# Designing a nanobody against glycine cleavage system protein H

The target is glycine cleavage system protein H from *Limosilactobacillus*.

Target sequence: MKTMDEYDDWWLVKEPSQEGTMVTIGFLSSRIQEWGHLLFLDLPMVGAILNRGDLFVSIEAANAITFSASPVTGKIIAINPALNGWVNHQASGSDWLMKLLIKD

Starting nanobody, numbered sequentially along the chain: DVQLVESGGGLVQPGGSLRLSCAASESISSIRTLAWYRQGPGEQRELVAVINRIDITEYADSVKGRFTISRDNAKNMVYLLMSNLRPEDTAVYYCNRNGNGPWGQGTQVTVSS

Computed backbone of the complex, before any changes:
């Protein structure tokens, strides 16, 4: 069963898989409104293993340059290529950034 | 892909200073976020400092004001300057990019009187 949560800068959608729980994450609309139009994102690579609280994404936006911390402990299994590096479109809170595989 | 090799650790008394170095096997393009992590005995690895492609930095609360991360893109190096060291800073220190494996062997820092 899919569940939706929010933590810090992120919305999270969790769903079961054969290898554990898959989590899809993206930025909350309120954060994008605060930071402004996203310009450059530095996302981790597929295969990276993160602990919750690790500052793992660098964000350059119209009104902010900051880092975001991982909302989960897990392994990155996919990234949205349209949102890694220069962002050539107006990203929104509906855009997913990464998918992770977590235990628990 | 990029191997990061840590050095500069050692035994130091409380209040002392050390500078850790991280040499990359390939260019650490300015578009990469690089970080120092540490893992104490029986503890999980924790991030201590991070630097992004335009040299914006951030630190764990436990080290703010005492540690400074920097990098030298011309030398392909990342540094961690540690000041006013405390026994709780004792750990193996690792340089990594966004938690991407494989991790290096790290460099041991021991703070003991």
């Amino acid at each position: 069963m899919k569940t939706m949560d929010e933590y810090d800068d992120w919305w999270l959608v969790k769903e079961p898989s054969q290898e554990g729980t898959m989590v899809t994450i993206g930025f909350l609309s309120s954060r994008i409104q605060e930071w402004g139009h996203l310009l450059f994102l530095d996302l981790p690579m597929v295969g990276a293993i993160l602990n919750r609280g690790d500052l793992f994404v660098s964000i350059e936006a119209a009104n902010a340059i900051t880092f975001s911390a991982s909302p989960v402990t897990g392994k990155i299994i996919a990234i949205n290529p349209a949102l890694n590096g220069w962002v050539n479109h107006q990203a929104s809170g509906s855009d997913w950034l990464m998918k992770l595989l977590i235990k628990d | 892909d990029v191997q990061l090799v840590e050095s500069g650790g050692g035994l130091v008394q409380p209040g002392g200073s050390l500078r850790l170095s991280c040499a990359a096997s390939e260019s650490i393009s300015s578009i990469r976020t690089l970080a120092w992590y540490r893992q104490g005995p029986g503890e999980q690895r924790e991030l201590v400092a991070v630097i992004n492609r335009i040299d914006i930095t951030e630190y764990a609360d436990s080290v703010k004001g005492r540690f400074t991360i920097s990098r030298d893109n011309a030398k392909n190096m990342v540094y961690l300057l540690m000041s006013n060291l405390r026994p709780e800073d004792t750990a193996v220190y690792y340089c990594n990019r966004n938690g991407n494996g494989p991790w290096g062997q790290g460099t041991q820092v021991t703070v003991s009187s």

All structures and binding effects described here are computed, not measured.

## I54Y and N98D

What happens when the nanobody gets a tyrosine in CDR2 and an acid in CDR3? In the starting design, our first baseline, I54 rests against the target's I65 and N98 against its P44.

The result is a large predicted loss. The variant has no reliable binding pose, so we can't read its contacts or tell which swap is responsible.

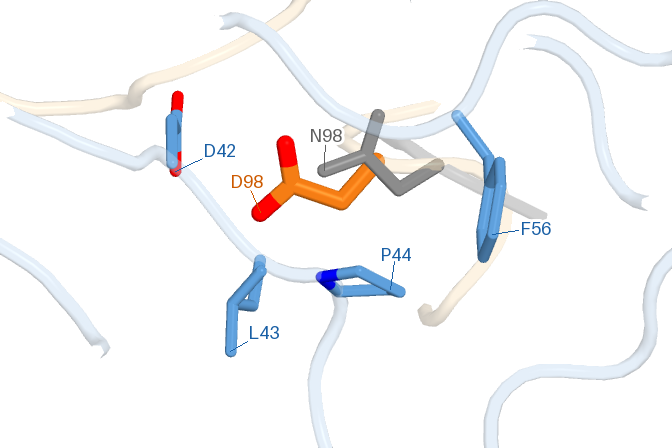
N98D laid onto the earlier design's pose near target D42, P44 and F56, with the old side chain gray, the new one orange and target residues blue. Dashes in these pictures mark polar contacts in a single prediction; the discussion ignores those that don't recur across predictions.

## N52F and I54K

Can CDR2 take an aromatic ring and a positive charge? The binder's N52 hydrogen-bonds to target S58 and lies against F67, while I54 touches target I65.

This variant scores far below the baseline, again without a trustworthy pose. Phenylalanine cannot make the hydrogen bond, and lysine brings charge to a hydrophobic contact, so either could be at fault.

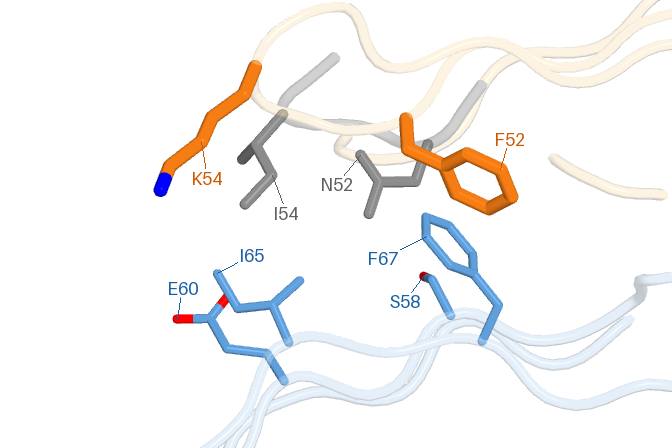
N52F and I54K near target S58, E60, I65 and F67.

## N100I

Would a hydrophobic residue suit CDR3 position 100? The asparagine there sits against the target's M45 and A48.

The swap is expected to reduce affinity. Isoleucine touches the same two residues, while the binder's framework residue R45 loses a backbone hydrogen bond to target N51. That may be the cost, though the local contacts offer no explanation.

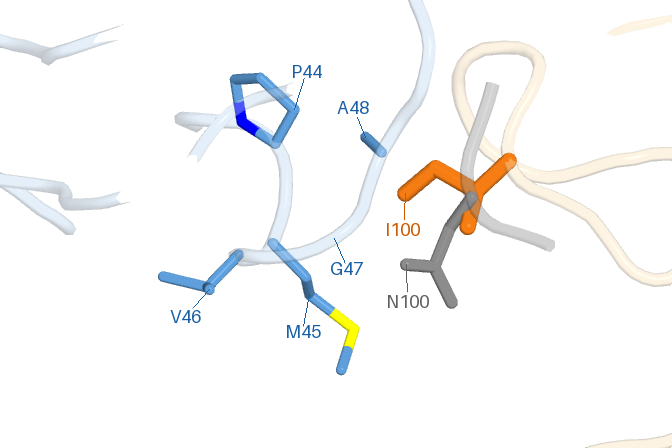
N100I beside target M45 and A48.

## R32N and N52S

How do two shorter polar side chains fare? In CDR1, R32 only grazes target D42. In CDR2, N52 bonds to target S58 and touches F67.

Together they score below the baseline. N32 contacts F40 and hydrogen-bonds to D42, but S52 keeps only the F67 contact. The binder's T33 picks up a bond to S58, its I54 and I56 reach E60 and F67, and its R45 lets go of N51. The new contacts apparently don't make up for the lost ones, and the starting design remains the baseline.

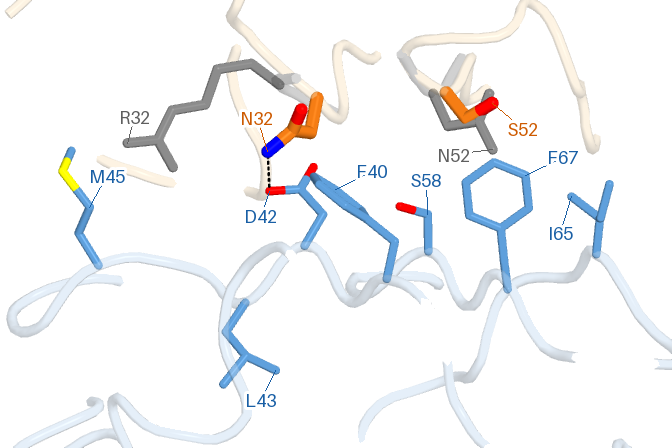
R32N and N52S with target F40, D42, S58 and F67.

## N98W and G99W

Is there room for two tryptophans in CDR3? N98 touches just the target's P44, and G99 brushes its A48 and I49.

There is, and the pair brings a predicted gain. W98 spreads across target D42, L43, P44, L55, F56, V57 and F67, and hydrogen-bonds to the backbone of D42. W99 lies on L50, D54 and F56 and bonds to the backbone of L55. The binder's N100 also gains a bond to the M45 backbone, while its V50 loses touch with L55.

Tryptophan offers a broad ring system plus a hydrogen-bond donor, which likely suits this largely hydrophobic patch with accessible backbone. Both swaps join the baseline.

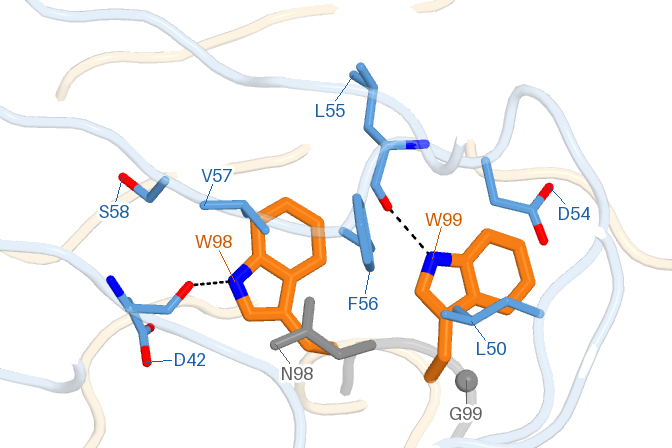
N98W and G99W among target D42, L50, D54, L55, F56 and V57.

## I56V

Does one methyl group matter in CDR2? The binder's I56 leans on target I65, and valine is one carbon smaller.

This swap is expected to enhance affinity, and we carry it forward. V56 still touches I65, so the contacts don't reveal why. Perhaps the shorter side chain fits more comfortably.

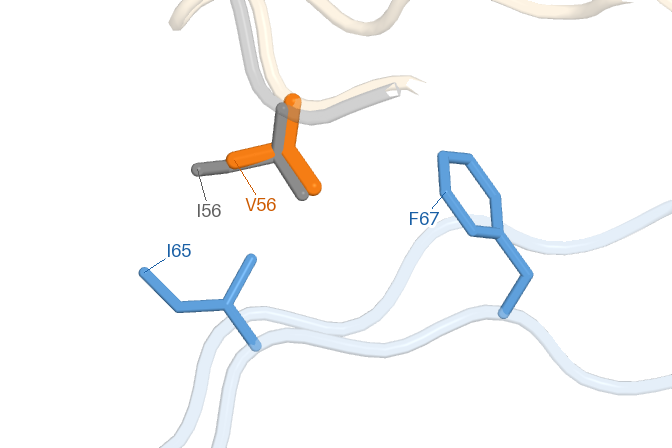
I56V near target I65 and F67.

## V50Y

What about a larger residue at CDR2 position 50? The baseline's valine contacts target F67.

Tyrosine scores far below it. Y50 touches both L55 and F67, but the binder's N52 loses F67 and its E58 loses L55. The ring probably crowds out neighbors that already cover this surface.

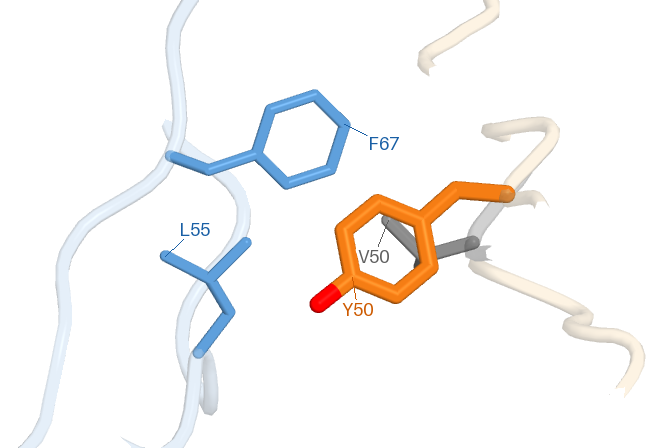
V50Y beside target L55 and F67.

## R53T and R97K

Can two of the binder's arginines be replaced at once? R53 in CDR2 forms a salt bridge with target E60 and lies against F40 and W86. R97 in CDR3 hardly reaches target M45.

The predicted loss is large. Neither new residue holds a steady contact. The binder's R32 takes over the bridge to E60 but leaves D42, N52 loses its bond to S58, and I54 loses E60, though W99 gains P44. R53T is the likelier cause because it removes so much, but the pair doesn't isolate it.

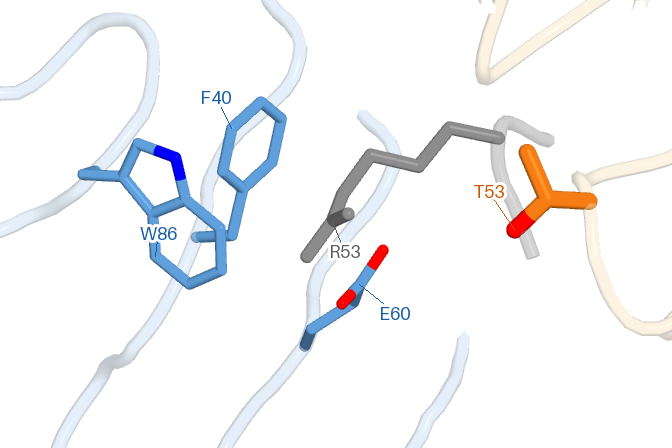
R53T with target F40, E60 and W86.

## R32Y

Would a ring work at CDR1 position 32? In the current baseline, R32 rests against target F40 and D42.

The swap is expected to reduce affinity sharply. Y32 keeps F40 but no longer touches D42. A bulky, rigid ring may fit poorly here, even with an aromatic neighbor on the target.

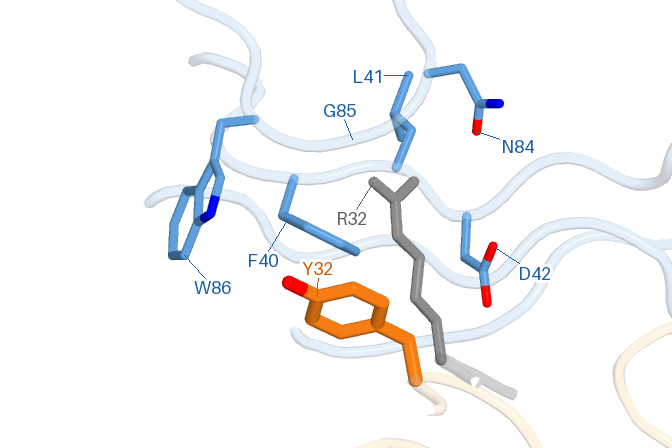
R32Y near target F40, D42 and W86.

## W98V

Could a small hydrophobic residue stand in for the binder's W98? The tryptophan bonds to the backbone of target D42 and covers D42 through P44, L55 through S58, and F67.

Valine scores far below the baseline. It reaches only F56, and the binder's W99 loses its own contact with that residue. Hydrophobicity alone seems insufficient without the size to span the patch.

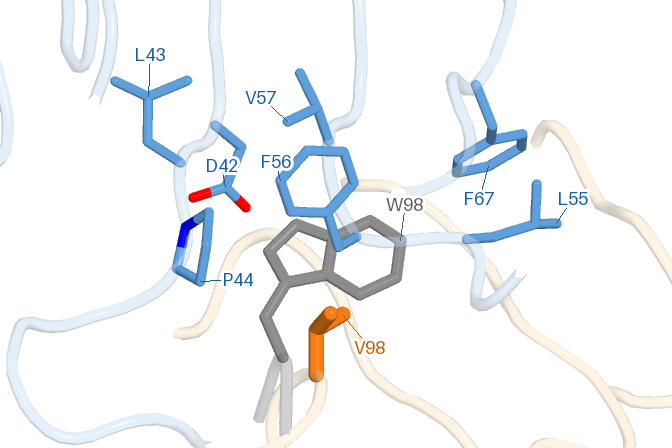
W98V among target D42, P44, L55, F56 and F67.

## W98N

What if position 98 returns to asparagine while W99 stays? This trades the same broad footprint, from target D42 across to F67, for a small polar group.

It is another large predicted loss. N98 touches P44 and hydrogen-bonds to the F56 backbone, but leaves most of the patch uncovered. Since W99 is still present, this variant shows that W98 matters in its own right.

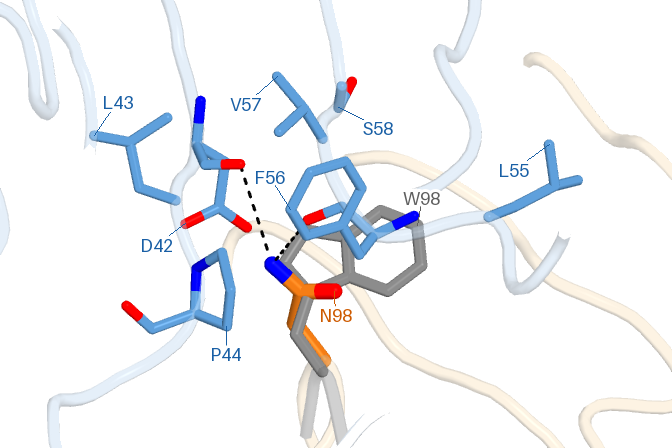
W98N near target D42, P44 and F56.

## W98P and W99Y

How does CDR3 respond to proline and tyrosine? Along with W98's wide coverage, this replaces W99, which lies on target L50, D54 and F56 and bonds to the L55 backbone.

The variant falls far below the baseline's score. P98 scarcely meets F56. Y99 keeps the three packing partners and adds I49, but lacks the hydrogen bond. The binder's I54 and N100 also lose E60 and M45, respectively. Removing W98 could account for the drop, so tyrosine's own effect is unclear. The baseline keeps both tryptophans.

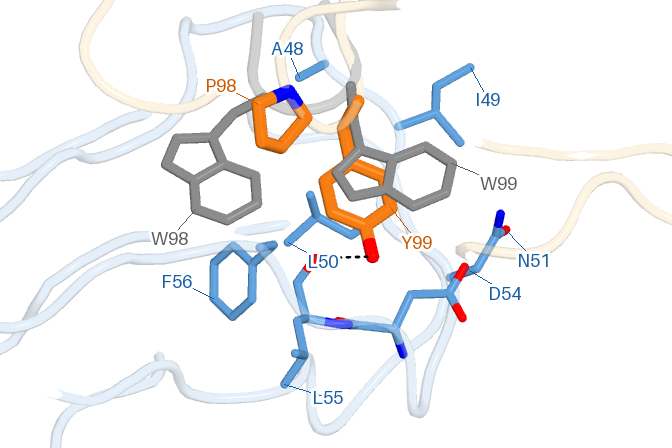
W99Y, from the variant that also carries W98P, near target I49, L50, D54 and F56.

## L34V and N100I

What does N100I do alongside the tryptophans and a CDR1 swap? The binder's L34 has no lasting target contact, while N100 now touches target M45 and bonds to its backbone.

This pair is expected to enhance affinity, and both swaps enter the baseline. I100 gives up the hydrogen bond but nestles against M45, G47 and A48, a nonpolar stretch. W98 gains a bond to the backbone of target F56, and V34 stays out of contact.

N100I alone was a predicted loss in the starting design. The tryptophans may have repositioned the loop to suit it, or V34 may help indirectly. We can't separate these possibilities.

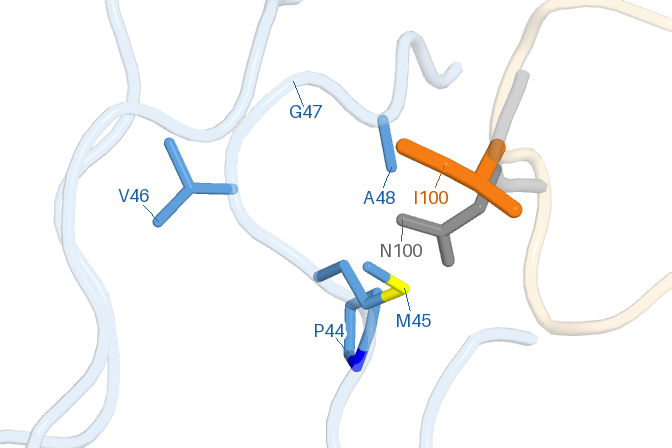
N100I against target M45, G47 and A48.

## R32G and V56I

What follows from removing one side chain and restoring another? The binder's R32 contacts target F40 and D42, and its V56 touches I65.

The variant scores about level with the baseline, which stays unchanged. G32 barely reaches D42, and I56 still meets I65. R32's contacts may be dispensable, although the earlier predicted gain from I56V leaves open that these two swaps offset each other.

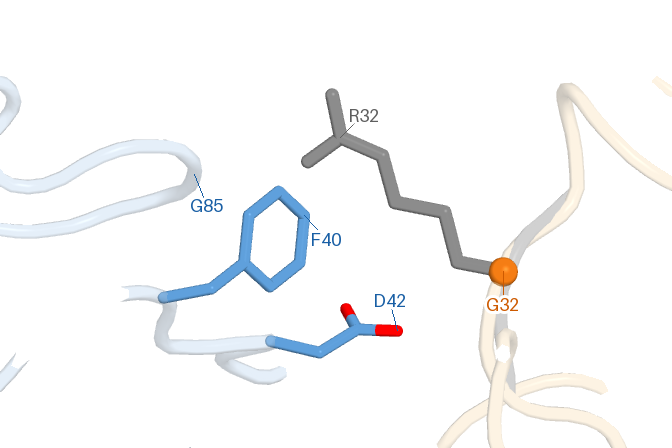
R32G near target F40, D42 and G85.

## R53K

Is a positive charge all that position 53 needs? The binder's arginine pairs with target E60 and lies against F40 and W86.

Lysine is expected to reduce affinity greatly. K53 makes only glancing contact with E60 and leaves both aromatic residues, while the binder's I54 also loses E60. Arginine's longer reach and flat guanidinium group probably let it meet the acid and the rings together, which neither lysine nor threonine manages.

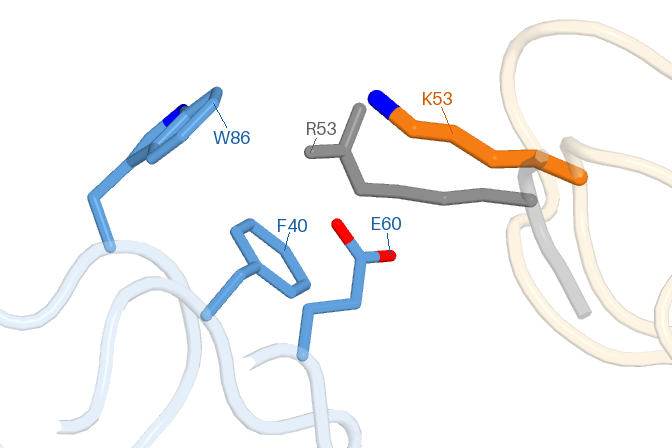
R53K with target F40, E60 and W86.

## T33A and N52L

Can two polar binder residues become nonpolar? T33 in CDR1 hydrogen-bonds to target D42 through both backbone and side chain. N52 bonds to target S58 and touches F67.

A large predicted loss follows. A33 retains only the backbone bond, and L52 touches S58 and F67 without bonding. The binder's E58 also loses L55, and W98 loses S58. The two missing hydrogen bonds are a plausible cause, though their shares are unknown.

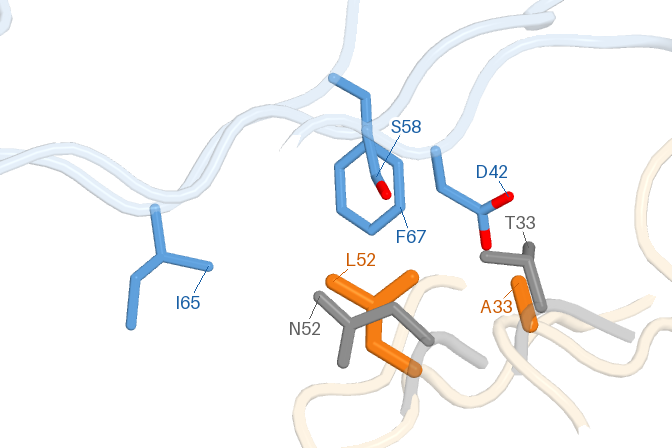
N52L and T33A near target D42, S58 and F67.

## R32K

Does the arginine-to-lysine swap matter at position 32? Here the binder's arginine rests on target F40 and D42.

Predicted affinity is essentially unchanged, and the baseline keeps R32. K32 touches the same two residues. Unlike position 53, this site appears to have no special need for arginine.

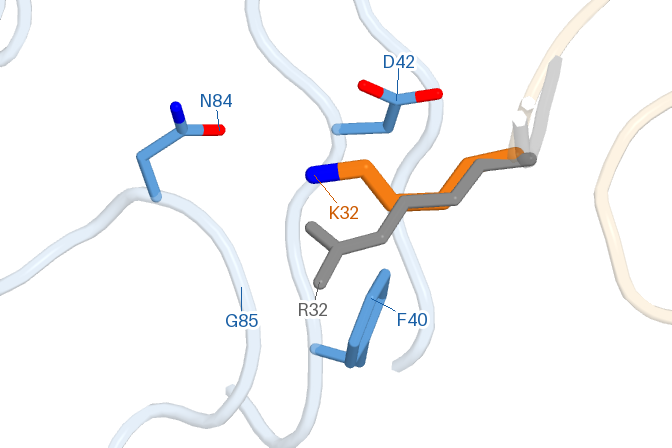
R32K beside target F40 and D42.

## The final design

The best design carries L34V, I56V, N98W, G99W and N100I. It scores far above the starting nanobody, and its interface is predicted with confidence.

Final sequence: DVQLVESGGGLVQPGGSLRLSCAASESISSIRTVAWYRQGPGEQRELVAVINRIDVTEYADSVKGRFTISRDNAKNMVYLLMSNLRPEDTAVYYCNRWWIGPWGQGTQVTVSS

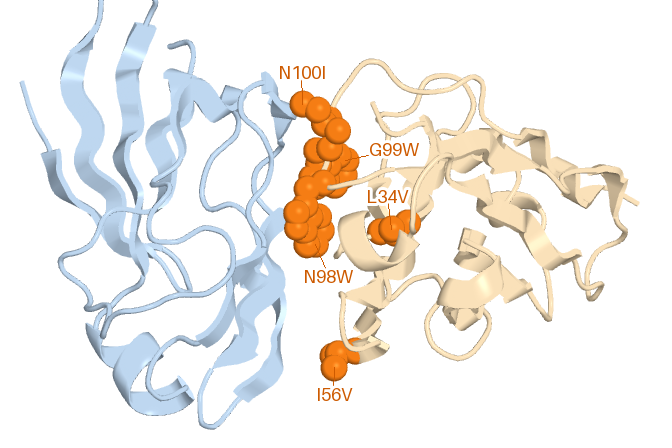
The final complex, with the target pale blue, the binder pale orange and the side chains that differ from the start as orange spheres.

## What this target wants

The predictions favor large aromatic coverage from CDR3. Tryptophan at binder position 98 is the clearest case, spanning target P44, L55, F56, V57 and F67 while bonding to the backbone. W99 extends that coverage to L50 and D54, and I100 to M45 and A48, though each entered the baseline as half of a pair.

Around this patch, they favor specific polar partners: arginine at binder position 53 for target E60 and the nearby rings and, on evidence from paired swaps, threonine at 33 for D42 and asparagine at 52 for S58. Compact hydrophobic residues suit the rest of CDR2, with V50 on target F67, and I54 and V56 on target I65. Position 32 is more forgiving and accepts lysine.

The swaps to avoid, by these predictions, are those that shrink W98, replace R53 even with lysine, strip the hydrogen-bonding groups from both 33 and 52, or put tyrosine at 32 or 50.